# Fitting a nanobody to a bacterial HPr domain-containing protein

The surface covered by this nanobody, on a bacterial HPr domain-containing protein, consisted of two helical stretches and an adjoining loop, with hydrophobic side chains lying among charged ones.

Target sequence: MIERTATIQNSHGIHCRPSAVIIKASAAYPGEILVTAENGQCDLRSVMQLIALGLRQGSRVTIRVTGPDEEAFCGRLVELFETRFDFPPRAEGDRPADSLGAFA

Starting nanobody: EVQLVESGGGLVQPGGSLTLSCAASGSLFNILIDAWYRQAPGKKRELVAGIILGFVTEYMDSVKGRFTISRDNAKNSVYLQMNSLRAEDTAVYYCASQERVGSEYSDYWGQGTLVTVSS

The predicted pose of the binder on its target:
Amino acid sequence: MIERTATIQNSHGIHCRPSAVIIKASAAYPGEILVTAENGQCDLRSVMQLIALGLRQGSRVTIRVTGPDEEAFCGRLVELFETRFDFPPRAEGDRPADSLGAFA
Amino acid sequence: EVQLVESGGGLVQPGGSLTLSCAASGSLFNILIDAWYRQAPGKKRELVAGIILGFVTEYMDSVKGRFTISRDNAKNSVYLQMNSLRAEDTAVYYCASQERVGSEYSDYWGQGTLVTVSS
């Protein structure tokens, strides 16, 4: 059993698309997964349960993994939860380049 | 500084194939996202395909089954294999990558490569 902490970095949190990606990433893992947040837990087997955790930028979660390659997989889950999924596309028609890099 | 450069665009007939390449000019380590975006004239830029942490692929519905994203870490390159091309695939295609080093995130974008599908 391995346990790691992740802090959500995506500006709009773990909304529908990031949740779908995380569930997809976990689907083939044969071991047990438990994600614990301030207001609940989920096992990464239901997109709706993950969305229900209401994870926002700055939210902390504890990720527990038990199974094959648990340390490497837990590390990958940490990186996944800390991915900036709202990776800003190049703005249609030139966001004035500022460059805003804005949220990036 | 790292720069992304797309290549492989061009003119192709419907039903044809192209392979787009995106090469990084420096070393990228700990890549979180590689993605291809496209923008047709007068339309919004859209995500075409992404590969997250090297193992989760996502595709827009209209390209699923026709396009394949992949990454070759040894060559610091990302590819988009485009098969069964249609006129609606005509656009400028951009690659993008998100890197994380420590607590710092860096986003890299290419300049774009034009793909024209016409009969």
């Amino acid at each position: 059993m391995i346990e790691r902490t992740a802090t959500i970095q995506n500006s709009h949190g773990i909304h529908c698309r990031p949740s779908a990606v995380i569930i997809k990433a976990s689907a083939a893992y044969p071991g047990e997964i438990l994600v614990t947040a301030e207001n609940g837990q989920c096992d990464l087997r239901s997109v709706m349960q993950l969305i229900a955790l209401g994870l926002r930028q700055g939210s902390r979660v504890t990720i527990r993994v038990t199974g094959p390659d648990e340390e490497a997989f837990c590390g990958r889950l940490v990186e996944l939860f800390e991915t900036r999924f709202d990776f800003p596309p190049r703005a249609e028609g030139d966001r004035p380049a500022d460059s805003l890099g804005a949220f990036a | 500084e790292v720069q992304l450069v797309e290549s492989g665009g061009g003119l192709v007939q419907p039903g044809g194939s192209l392979t787009l390449s995106c090469a990084a000019s420096g070393s990228l380590f700990n890549i979180l996202i590689d993605a291809w975006y496209r923008q047709a004239p007068g339309k919004k830029r859209e995500l075409v395909a992404g590969i997250i942490l090297g193992f989760v692929t996502e595709y827009m519905d209209s390209v699923k089954g026709r396009f394949t994203i992949s990454r070759d870490n040894a060559k610091n390159s990302v590819y988009l294999q485009m098969n069964s091309l249609r006129a609606e695939d005509t656009a400028v295609y951009y690659c993008a990558s998100q890197e994380r080093v420590g607590s710092e995130y860096s986003d890299y974008w290419g300049q774009g490569t034009l793909v024209t599908v016409s009969s």

Residues are numbered sequentially along each chain, without an antibody scheme. Of the binder's three recognition loops, CDR2 lay across the target's helices at Val21, Lys24 and Leu80, while CDR1 and CDR3 met its loop around Thr83, Arg84 and Phe87. None of these binders was made or assayed; all structures and outcomes were computed. Each design was built on the best design so far.

## Alanine 96 to arginine, glutamine 98 to tryptophan, aspartate 107 to isoleucine

These CDR3 substitutions were predicted to destabilize the complex greatly. All three original residues had touched target Phe87, and binder Gln98 had also hydrogen-bonded to the backbone of target Arg84. No reliable pose emerged, so crowding around Phe87 was only a possible explanation.

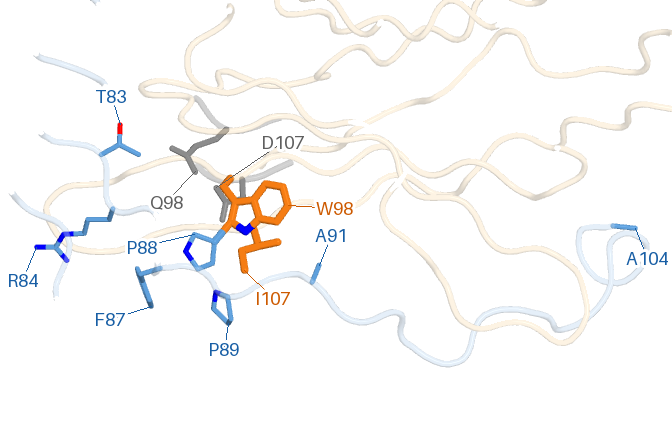
Glutamine 98 to tryptophan and aspartate 107 to isoleucine near target Arg84 and Phe87, with old side chains gray, new ones orange and target residues blue. The close-ups each come from a single predicted structure, whose polar contacts are dashed; some don't hold up in repeat predictions, and the text doesn't count them.

## Isoleucine 52 to tyrosine, leucine 53 to valine, phenylalanine 55 to serine

The calculation favored this CDR2 combination, which became the best design so far. Binder Ile52 had touched only target Val21; tyrosine also reached Thr83 and Phe85 and hydrogen-bonded to Arg17, as suits a ring with a polar tip. Binder Val53 met target Arg76 and Leu80 instead of Glu79 and Leu80, while serine gave up the phenylalanine's contacts with target Ala25 and Arg76.

The pose shifted, pairing binder Arg45 with target Asp94 and separating binder Glu58 from target Lys24. No single substitution could be credited.

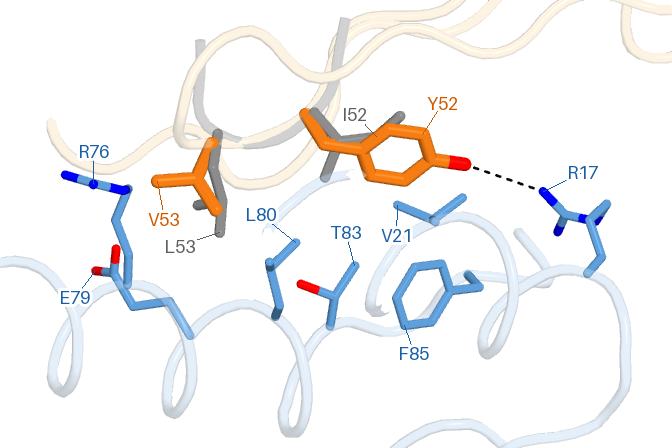
Isoleucine 52 to tyrosine and leucine 53 to valine among target Arg17, Val21, Leu80 and Phe85.

## Valine 56 to glutamine

Glutamine at this CDR2 position was strongly disfavored by the calculation. Like valine, it rested against target Lys24 and Ala25, but neighboring binder Thr57 lost its backbone hydrogen bond to Lys24. A longer, polar side chain may have seated the loop less well.

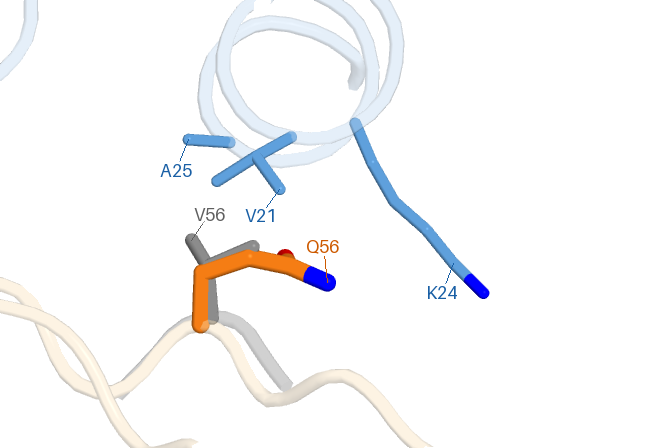
Valine 56 to glutamine beside target Lys24 and Ala25.

## Isoleucine 33 to leucine, valine 53 to threonine, glutamine 98 to phenylalanine

A large destabilization was predicted for these substitutions, one in each CDR. The original residues had contacted both a target helix and the loop. With no dependable structure, the cause remained unassigned.

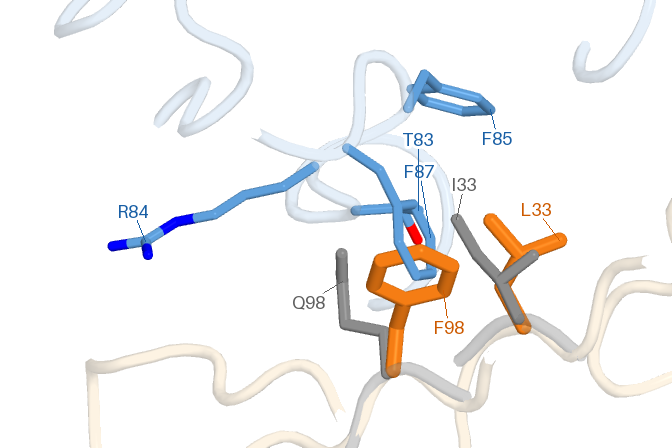
Glutamine 98 to phenylalanine and isoleucine 33 to leucine, overlaid on the earlier pose near target Thr83 and Phe87.

## Tyrosine 52 to tryptophan

Enlarging this CDR2 ring was predicted to destabilize the complex severely, and the pose became uncertain. Tryptophan lacks the hydroxyl available to target Arg17 and may have been too broad for the space between target Val21, Thr83 and Phe85.

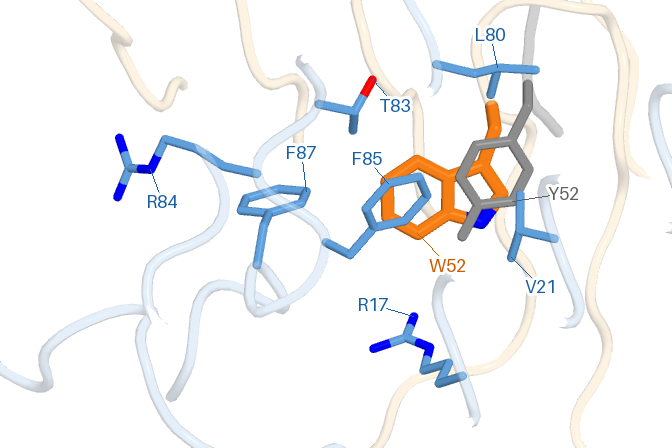
Tyrosine 52 to tryptophan among target Arg17, Val21 and Phe85.

## Glutamine 98 to tyrosine

The calculation heavily disfavored tyrosine at this CDR3 site and could not place the binder reliably. A rigid ring probably could not reproduce glutamine's hydrogen bond to the target Arg84 backbone.

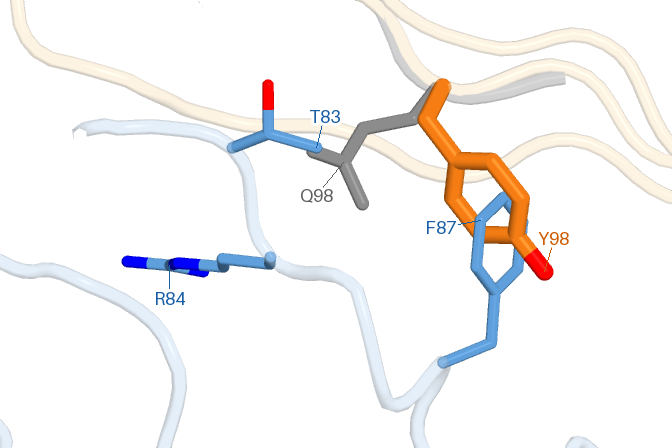
Glutamine 98 to tyrosine, overlaid on the earlier pose beside target Arg84 and Phe87.

## Glutamine 98 to serine

Serine, too, was predicted to destabilize the complex greatly. It still touched target Phe87 but no longer reached Arg84, suggesting that polarity without length was insufficient. A new salt bridge from binder Asp107 to that arginine did not compensate.

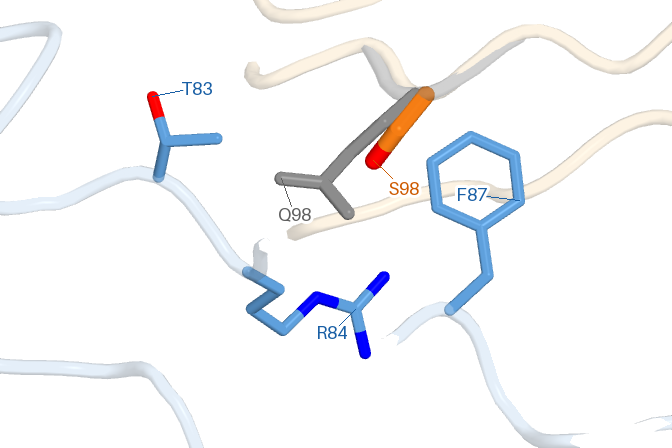
Glutamine 98 to serine beside target Arg84 and Phe87.

## Threonine 57 to proline

This CDR2 substitution was strongly disfavored by the calculation. Proline kept the backbone hydrogen bond to target Lys24 but, having no hydroxyl, lost the side-chain one. Binder Glu58 also lost its salt bridge to target Arg17, so the cost may have extended along the strand.

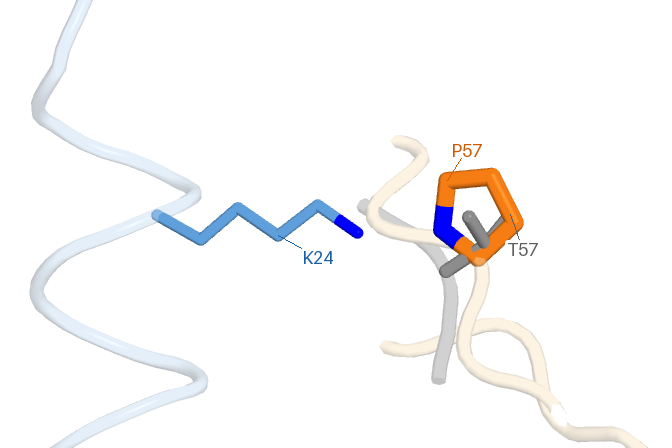
Threonine 57 to proline beside target Lys24.

## Leucine 32 to lysine, serine 97 to alanine, glutamine 98 to tyrosine

Together, these CDR1 and CDR3 substitutions were predicted to be highly destabilizing. Lysine exchanged leucine's packing against target Glu79 and Thr83 for a salt bridge to Glu79, while alanine, like serine, only grazed target Phe87. Tyrosine touched Phe87 but lost the bond to target Arg84, consistent with its poor showing alone.

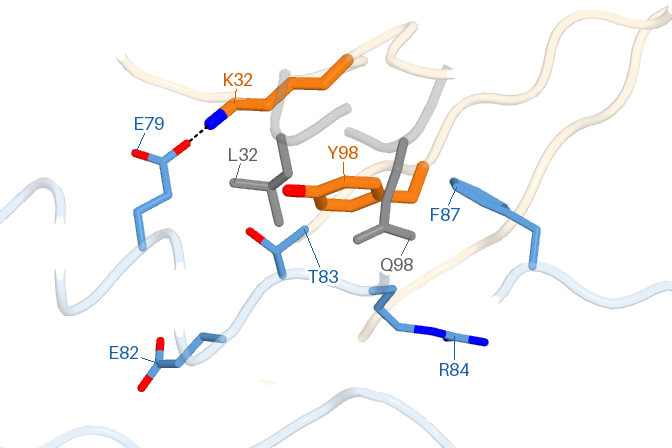
Glutamine 98 to tyrosine and leucine 32 to lysine near target Glu79, Arg84 and Phe87.

## Glutamine 98 to aspartate

The calculation strongly disfavored aspartate and gave no trustworthy pose. Shorter than glutamine and lacking its amide donor, this side chain was presumably unable to keep the bond to the target backbone.

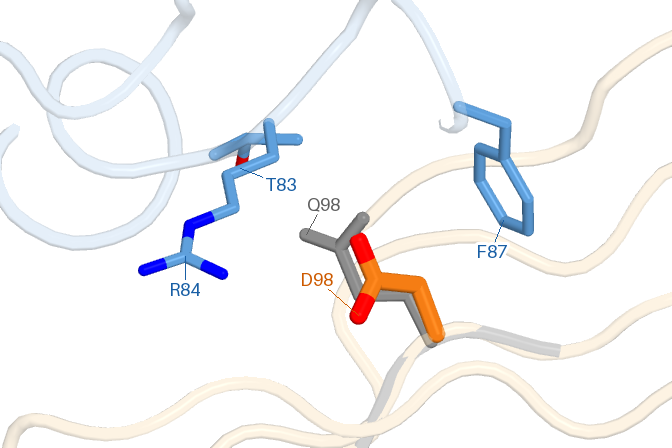
Glutamine 98 to aspartate, overlaid on the earlier pose beside target Arg84 and Phe87.

## Valine 56 to glutamate

Glutamate here was predicted to destabilize the complex greatly. It retained valine's contacts with target Lys24 and Ala25 and added a salt bridge to Lys24, while binder Val53 left target Arg76. As with glutamine, drawing a polar group partly out of water may have cost more than it returned.

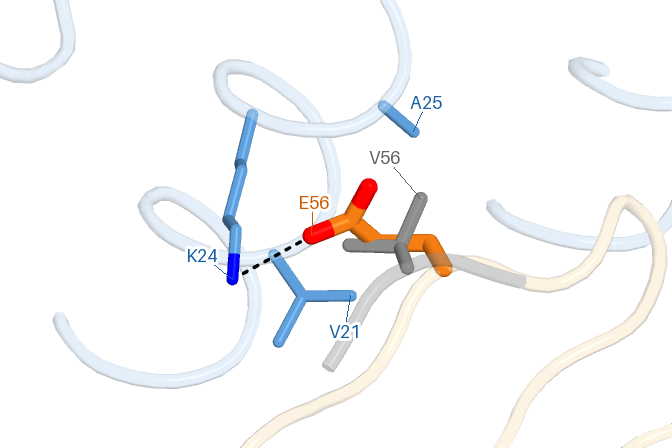
Valine 56 to glutamate beside target Lys24 and Ala25.

## Tyrosine 52 to isoleucine, valine 53 to leucine, serine 97 to alanine

This partial return to the starting CDR2, with one CDR3 change, was disfavored by the calculation. Isoleucine kept target Val21 but lost Arg17, Thr83 and Phe85. Leucine traded target Arg76 for Glu79, and alanine stayed peripheral. The result supported a role for the tyrosine without isolating it.

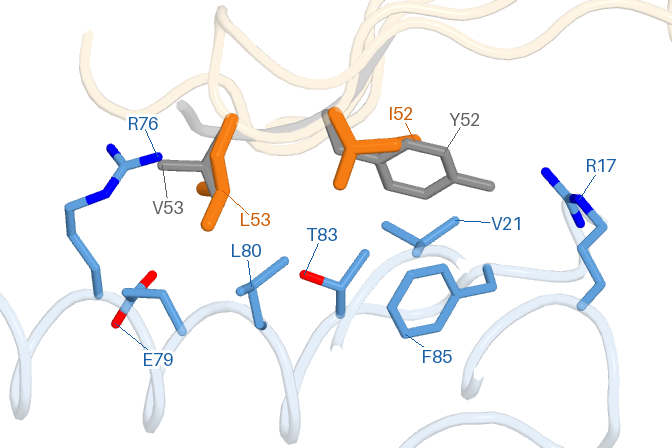
Tyrosine 52 to isoleucine and valine 53 to leucine among target Arg17, Val21 and Leu80.

## Aspartate 107 to valine

Valine at this CDR3 position left predicted stability about unchanged and was not carried forward. It touched target Phe87 as well as Pro88, which aspartate already contacted, but the extra hydrophobic packing brought no evident benefit.

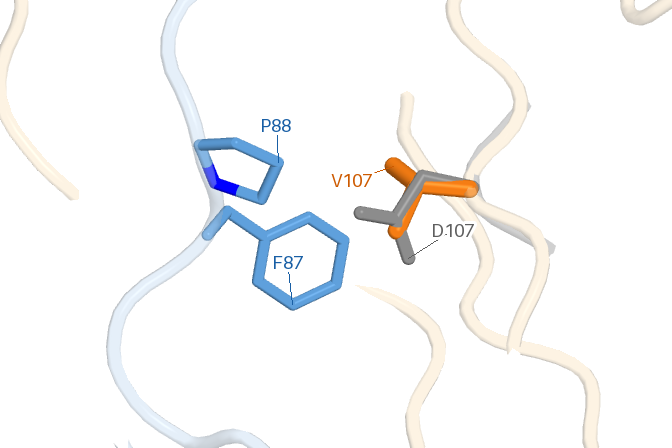
Aspartate 107 to valine beside target Phe87 and Pro88.

## Asparagine 30 to histidine, tyrosine 52 to methionine, glycine 54 to glutamate

The calculation heavily disfavored this CDR1 and CDR2 combination. Binder Asn30 and Tyr52 had hydrogen-bonded to target Glu79 and Arg17, respectively, while the glycine had just brushed target Arg76. Disrupting those bonds may have mattered, but the new pose was too uncertain to tell.

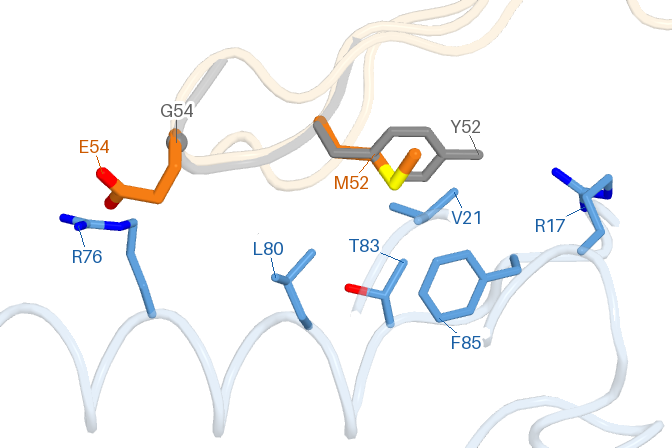
Tyrosine 52 to methionine and glycine 54 to glutamate, overlaid on the earlier pose near target Arg17 and Arg76.

## Isoleucine 33 to leucine

On its own, this CDR1 substitution was predicted to stabilize the complex, and it joined the best design so far. Both isomers lay against target Thr83 and Phe87, while binder Arg45 and Val53 lost contact with target Asp94 and Arg76, respectively. The contacts did not explain the gain; moving the branch point outward may have improved the fit.

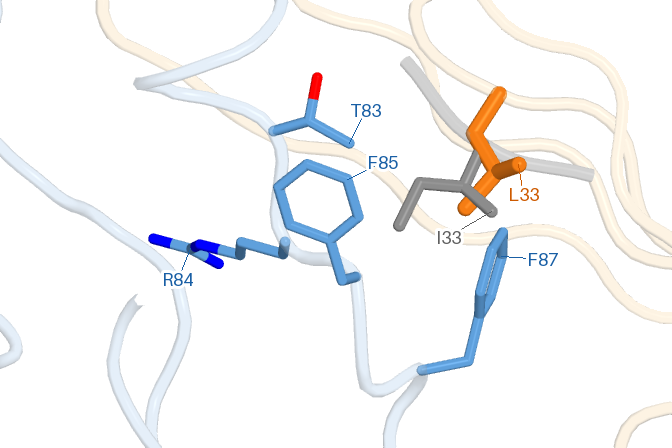
Isoleucine 33 to leucine beside target Thr83 and Phe87.

## Glycine 54 to tyrosine

Adding a ring at this CDR2 position was disfavored by the calculation. Tyrosine lay against target Arg76, which glycine had scarcely reached, so the contacts offered no explanation. The loop may have needed glycine's backbone freedom.

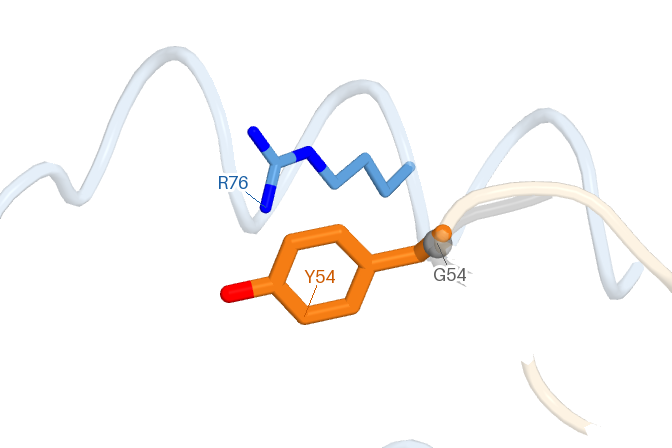
Glycine 54 to tyrosine beside target Arg76.

## Tyrosine 52 to phenylalanine, valine 56 to glycine, tyrosine 105 to glutamine

Severe destabilization was predicted for this set, with no credible pose. It removed the hydroxyl near target Arg17, the side chain covering target Lys24 and Ala25, and the CDR3 ring against target Gln9 and Arg84. Any of these losses could have contributed.

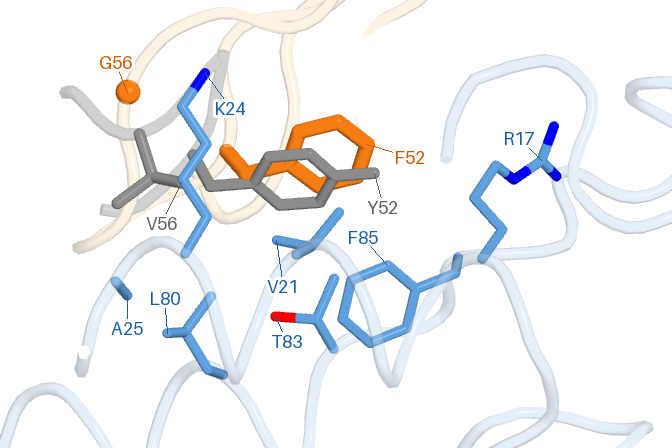
Tyrosine 52 to phenylalanine and valine 56 to glycine near target Arg17, Val21 and Lys24.

## Leucine 32 to lysine, leucine 33 to isoleucine, tyrosine 105 to arginine

These CDR1 and CDR3 substitutions were strongly disfavored by the calculation, and the binding geometry was unresolved. They undid the favorable leucine at binder position 33 and replaced two packing residues with cations. Arginine may have been repelled by target Arg84 or missed tyrosine's hydrogen bond to the target Glu82 backbone.

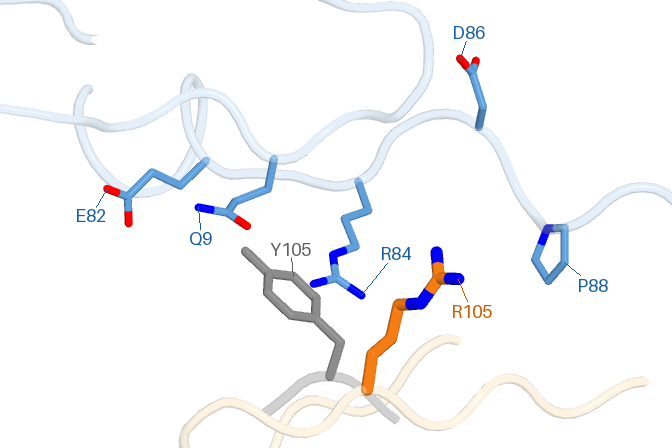
Tyrosine 105 to arginine near target Gln9, Glu82 and Arg84.

## The resulting design

The best design overall carried isoleucine 33 to leucine, isoleucine 52 to tyrosine, leucine 53 to valine and phenylalanine 55 to serine. The calculation strongly favored it over the start and modelled its interface with confidence.

Final sequence: EVQLVESGGGLVQPGGSLTLSCAASGSLFNILLDAWYRQAPGKKRELVAGIYVGSVTEYMDSVKGRFTISRDNAKNSVYLQMNSLRAEDTAVYYCASQERVGSEYSDYWGQGTLVTVSS

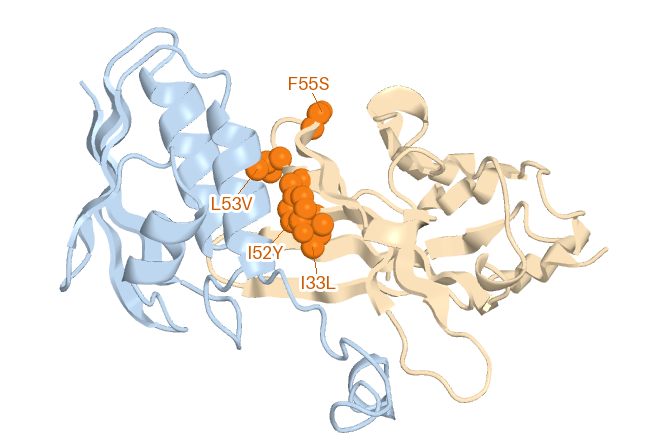
The whole final complex, with the target pale blue, the binder pale orange and side chains that differ from the start as orange spheres.

## What this target wants from a binder

Against the target's loop, the predictions favored glutamine at binder position 98, long enough to hydrogen-bond to the Arg84 backbone while lying on Phe87, and leucine at 33 over Thr83 and Phe87. At binder position 52 they favored tyrosine, spanning the target's helices and loop while bonding to its Arg17. Beside target Lys24, they preferred a compact hydrophobic valine at 56 and a hydrogen-bonding threonine at 57. Binder Leu32 and Tyr105 also supplied packing, although neither was varied alone.

The predictions argued against aromatic or short polar residues at 98, tryptophan at 52, long polar side chains at 56, proline at 57 and tyrosine at 54. An added salt bridge or packing contact did not by itself ensure better predicted binding; close fit and preserved hydrogen bonds appeared to matter more.